# Antibody variants against a Helicobacter CheX-like protein

The target, a chemotaxis phosphatase CheX-like domain-containing protein from Helicobacter: MEVIKESFFEVIKDSISVKPEESIIPLKKGYLTSIEMIGRETNVLLVFNKPFLKTMCLNFLGDENPSDDALEDMARELANLTVGHAKVIAQERKINFNISTPEFLGIRVIKDYDQGIHFRLKGSGHCSIFLRSSK

The starting antibody Fv, numbered sequentially along each chain (H: marks heavy, L: marks light, and target residues have no prefix): VH: EVQLVESGGGLVQPGGSLRLSCAASGFTFSISRMNWVRQAPGKGLEWVGQIENKYFDYTTHYAESVKGRFTISRDDSKNSLYLQMNSLKTEDTAVYYCALQFNKFSGFDYWGQGTTVTVSS VL: DIVMTQTPLSLSVTPGQPASISCKSSQSLVDSDGYNVLNWVLQKPGQSPQRLIYEASNRASGVPDRFSGSGSGTDFTLKISRVEAEDVGVYYCMQSYDGYTFGQGTKLEIK

All structures and binding outcomes here were predicted by a model, not measured.

## Round 1: F to H at H:105, E to Y at L:55

Here's what F to H at position H:105 and E to Y at L:55 did to the starting template: they lowered predicted affinity. H:F105 had rested against T101, and L:E55 had formed a salt bridge with R76. Losing that charge pair may have hurt, but the variant could not be placed reliably and was dropped.

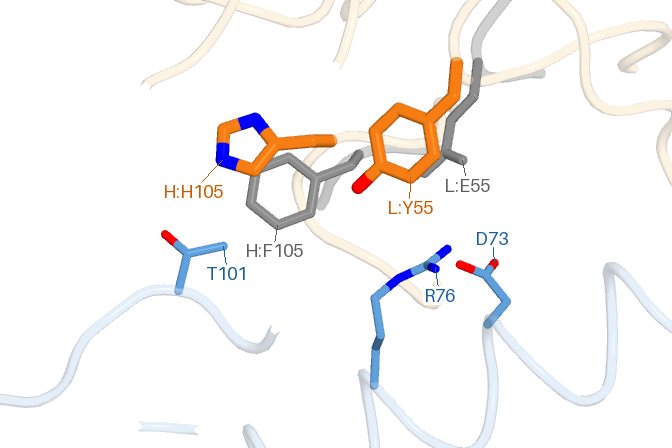
E to Y at L:55 and F to H at H:105 near D73, R76 and T101, with old side chains gray, new ones orange and target residues blue. Each close-up shows one of several predicted models, with close polar atoms joined by dashes; the description keeps to bonds found in a majority of the models.

## Round 2: D to E at L:33, N to D at L:58

Per the model, D to E at position L:33 with N to D at L:58 probably lowered affinity, so the template stayed. The original residues had touched T101 and D69, respectively. No dependable structure emerged, though a new acid beside D69 could have been repelled.

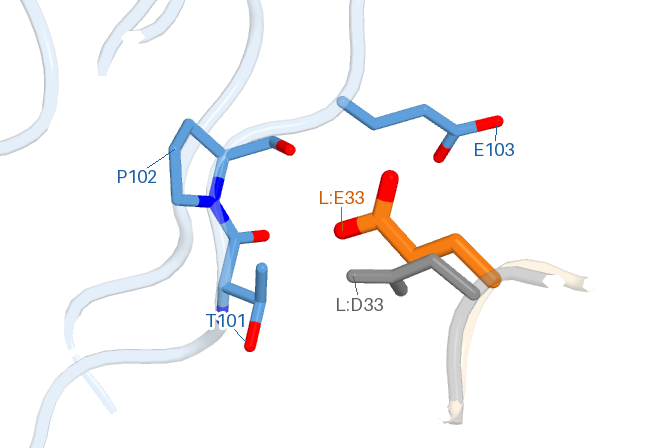
D to E at L:33, overlaid on the template's pose beside T101, P102 and E103.

## Round 3: N to K at L:58

In silico, N to K at position L:58 raised affinity, and this variant became the template. The lysine kept the contact with D69 and added a salt bridge to D73. Complementing this acidic stretch of helix apparently outweighed sitting near the positive R76. Elsewhere, L:D33 and L:Y35 gained hydrogen bonds to T101 and the F104 backbone, respectively, while H:T28 lost one to N59.

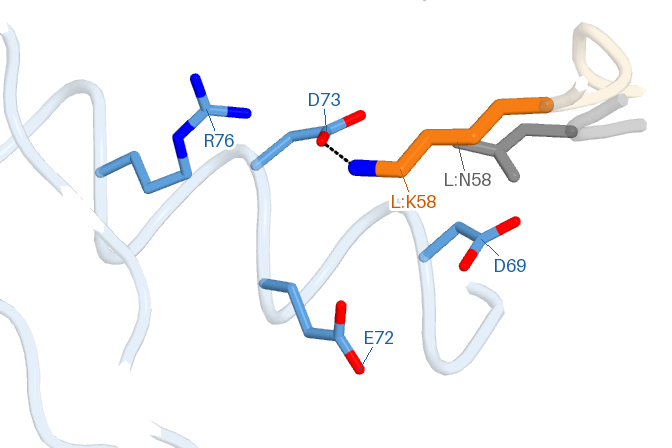
N to K at L:58 among D69, E72, D73 and R76.

## Round 4: F to Y at H:102

With F to Y at position H:102 in place, the binder was predicted to fall far short of the template. The phenylalanine had nestled among F60, L61, M74 and E77. That largely greasy site may not accommodate a hydroxyl, although the variant's placement was too uncertain to tell.

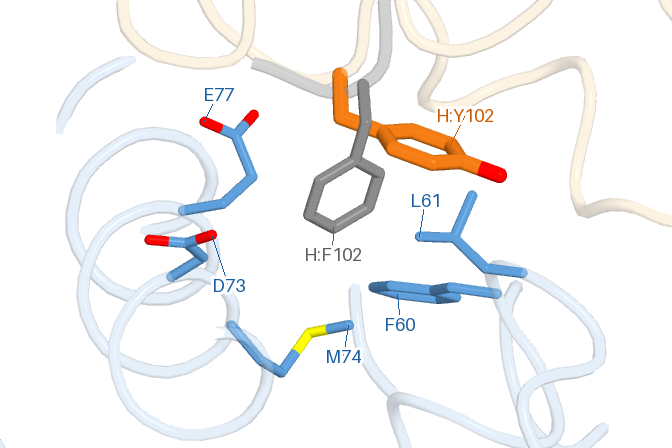
F to Y at H:102, overlaid on the template's pose near F60, L61, M74 and E77.

## Round 5: N to D at H:103, Y to E at L:35

Swapping in N to D at position H:103 and Y to E at L:35 left a far weaker predicted binder, with no trustworthy pose. H:N103 had lain against E77, while L:Y35 had leaned on R76 and hydrogen-bonded to the F104 backbone. Repulsion from E77, loss of the ring, or both could have been responsible.

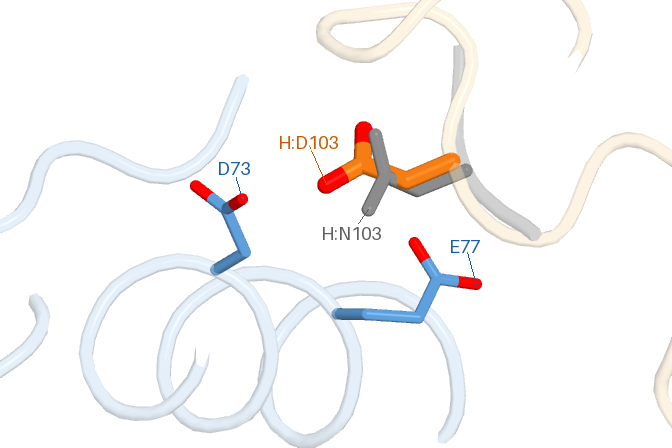
N to D at H:103, overlaid on the template's pose beside D73 and E77.

## Round 6: F to W at H:105, Y to F at L:54

Here's what F to W at position H:105 and Y to F at L:54 did: they reduced computed affinity. The larger ring at H:105 traded R76 for N80, T101 and P102. Framework residue L:54 still touched D73 but, lacking its hydroxyl, lost the hydrogen bond. The salt bridge from L:K58 went too, suggesting that a looser hold on D73 contributed.

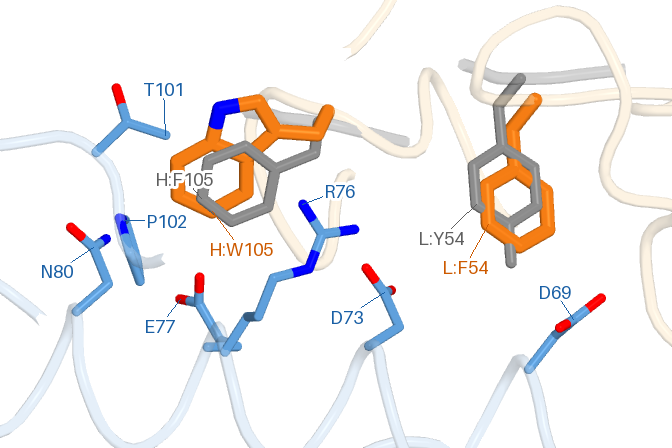
F to W at H:105 and Y to F at L:54, with D73, R76, N80, T101 and P102.

## Round 7: D to L at H:57, D to N at L:33

Per the model, D to L at position H:57 with D to N at L:33 probably boosted affinity by a wide margin, and both entered the template. H:D57 had only grazed V88, whereas leucine settled against it, a natural hydrophobic pairing.

L:D33 had hydrogen-bonded to T101 while sitting close to the negative E103. Asparagine kept that bond, added one to the T101 backbone and removed the like-charge pairing. Either mutation, or both, could have driven the gain.

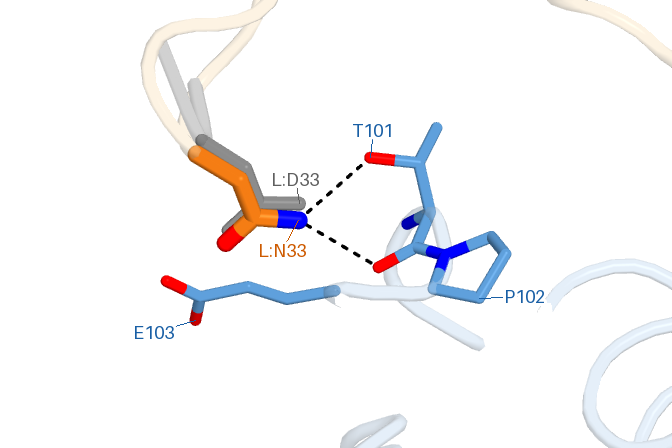
D to N at L:33 beside T101, P102 and E103.

## Round 8: F to L at H:27, F to E at H:105

In silico, F to L at position H:27 with F to E at H:105 lowered affinity, and neither was kept. The leucine pressed on L61, which H:F27 had merely brushed. H:F105 had lain against R76 and P102, but glutamate found no lasting partner, hinting that this spot preferred a ring to a negative charge.

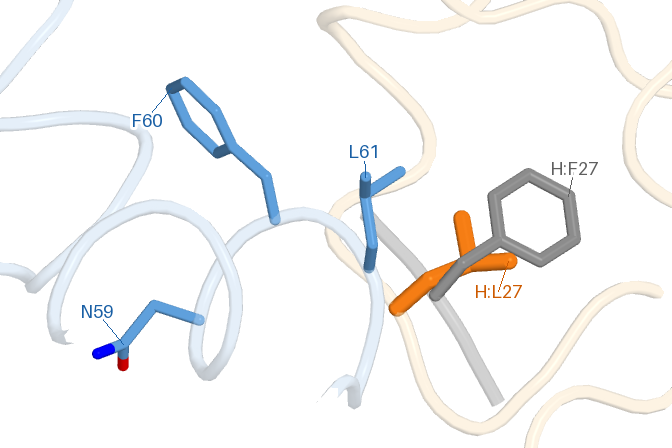
F to L at H:27 beside N59, F60 and L61.

## Round 9: G to R at H:26, F to L at H:56

With G to R at position H:26 and F to L at H:56, the modelled binder appeared to underperform the template. Arginine, like glycine, only skimmed L61 and G62. H:F56 had covered N80 and G84, while leucine made no consistent contact. Glycine leaves a flat patch on a helix, which a broad ring plausibly covered better.

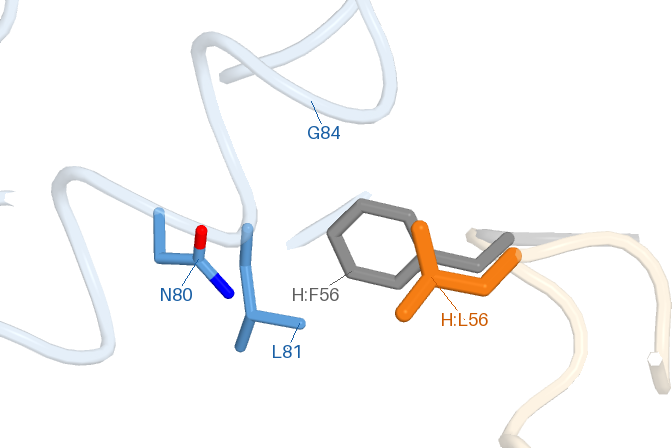
F to L at H:56 beside N80, L81 and G84.

## Round 10: T to F at H:28, R to Y at H:33

Swapping in T to F at position H:28 and R to Y at H:33 gave a stronger predicted binder, which became the template. H:F28 gave up threonine's hydrogen bond to N59, kept the backbone bond to F60, and spread across D14, S15 and F60. H:Y33 replaced a salt bridge to E77 with packing there and hydrogen bonds to E77 and N80.

Together, the rings seemingly more than compensated for H:F102 losing touch with F60, M74 and E77.

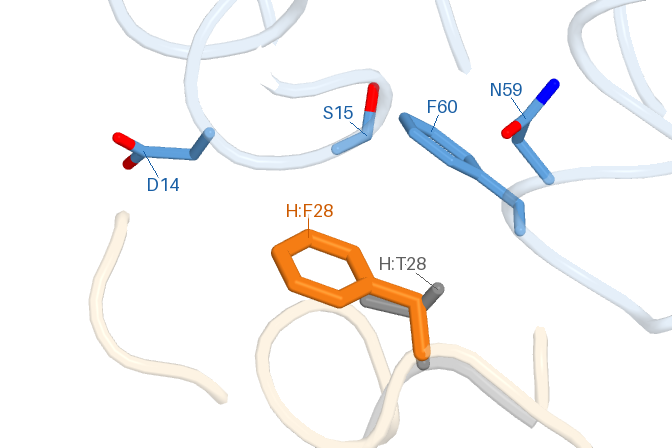
T to F at H:28 among D14, S15, N59 and F60.

## Round 11: F to Y at H:27 and H:28

Changing F to Y at both positions H:27 and H:28 kept predicted affinity about the same, so the template stayed. Both rings retained their contacts. H:Y28 added a hydrogen bond to the D14 backbone, but H:Y55 stopped packing against D14, perhaps offsetting it.

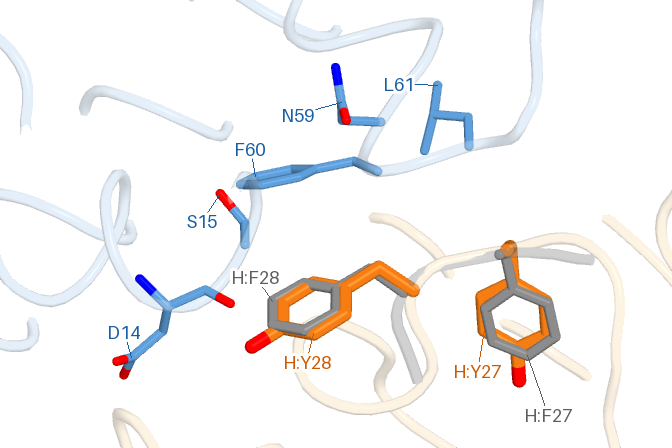
F to Y at H:27 and H:28, with D14, S15, F60 and L61.

## Round 12: F to Y at H:27

Per the model, F to Y at position H:27 alone probably made little difference to affinity, and it was not kept. Either ring rested on L61, and the hydroxyl found no partner on the target.

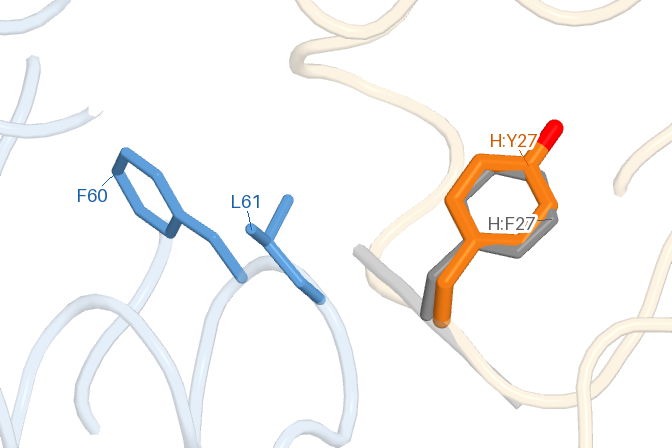
F to Y at H:27 beside F60 and L61.

## Round 13: N to R at H:103

In silico, N to R at position H:103 left affinity roughly unchanged, and asparagine stayed. Arginine kept the E77 contact and formed a salt bridge with D73. However, it also approached R76, which lost its contact with H:F105, so gains and costs may have cancelled.

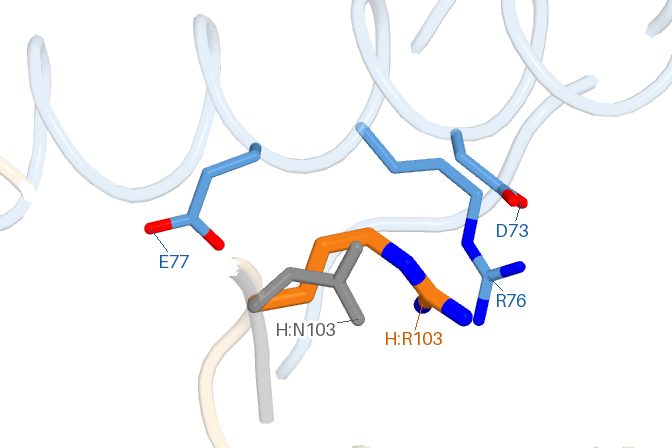
N to R at H:103 among D73, R76 and E77.

## Round 14: L to K at H:57, F to W at H:105

With L to K at position H:57 and F to W at H:105, the binder was predicted to roughly match the template, which was retained. Lysine still lay against V88, presumably through its hydrocarbon stem. Tryptophan kept the D73 and R76 contacts, reached E77 and P102, and hydrogen-bonded to D73. The contacts did not explain why these additions brought no gain.

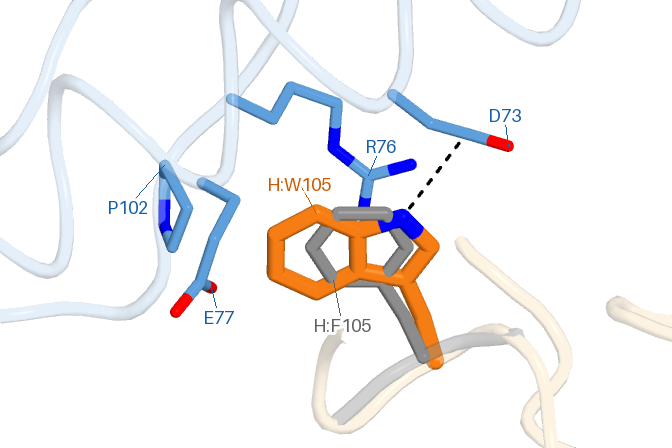
F to W at H:105 among D73, R76, E77 and P102.

## Round 15: F to K at H:28, N to D at L:33

Swapping in F to K at position H:28 and N to D at L:33 left a much weaker predicted binder. Lysine held on to S15 and F60 but exchanged packing on D14 for a hydrogen bond to its backbone, and neighbouring H:F27 lost L61. L:D33 gave up the T101 backbone bond and returned a negative charge beside E103. This echoed round 7, though neither round isolated L:33.

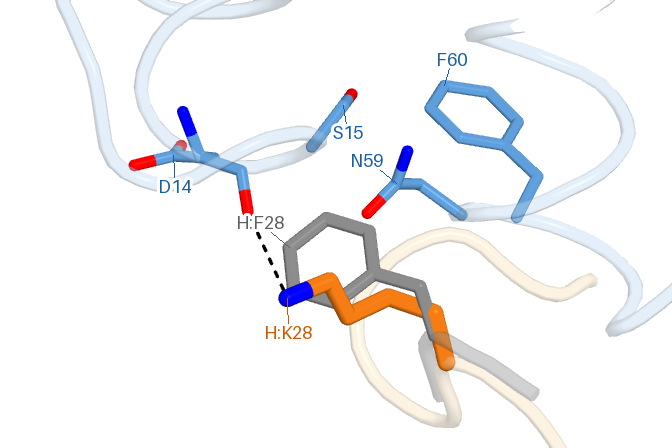
F to K at H:28 among D14, S15, N59 and F60.

## The highest-ranked design

The round 10 template finished on top, with predicted binding far better than the start. It carried T to F at H:28, R to Y at H:33, D to L at H:57, D to N at L:33 and N to K at L:58.

Its sequence: VH: EVQLVESGGGLVQPGGSLRLSCAASGFFFSISYMNWVRQAPGKGLEWVGQIENKYFLYTTHYAESVKGRFTISRDDSKNSLYLQMNSLKTEDTAVYYCALQFNKFSGFDYWGQGTTVTVSS VL: DIVMTQTPLSLSVTPGQPASISCKSSQSLVDSNGYNVLNWVLQKPGQSPQRLIYEASKRASGVPDRFSGSGSGTDFTLKISRVEAEDVGVYYCMQSYDGYTFGQGTKLEIK

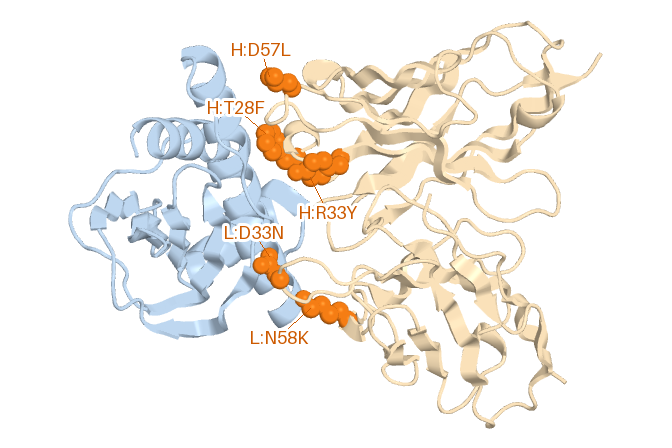
The final complex, with the target pale blue, the binder pale orange and side chains that differ from the start as orange spheres.

## What this target wants

On the heavy chain, the predictions favored aromatic rings: phenylalanine or tyrosine at H:27 and H:28 around S15, F60 and L61, tyrosine at H:33 facing E77 and N80, phenylalanine at H:56 over G84, and phenylalanine or possibly tryptophan at H:105 against R76. At H:57, they favored enough hydrocarbon to reach V88. H:K54 and H:Y55 held D14 but were never varied.

On the light chain, they favored polar partners: lysine at L:58 and tyrosine at L:54 for D73, neutral asparagine at L:33 for T101, and L:Y35 and L:E55 for R76.

The clearest thing to avoid was tyrosine in place of H:F102. Variants with acids at L:33, L:35, L:58, H:57, H:103 or H:105 also ranked lower, as might be expected against a largely acidic surface. Most of these preferences came from paired mutations; only those for L:K58 and H:F102 rested on single changes.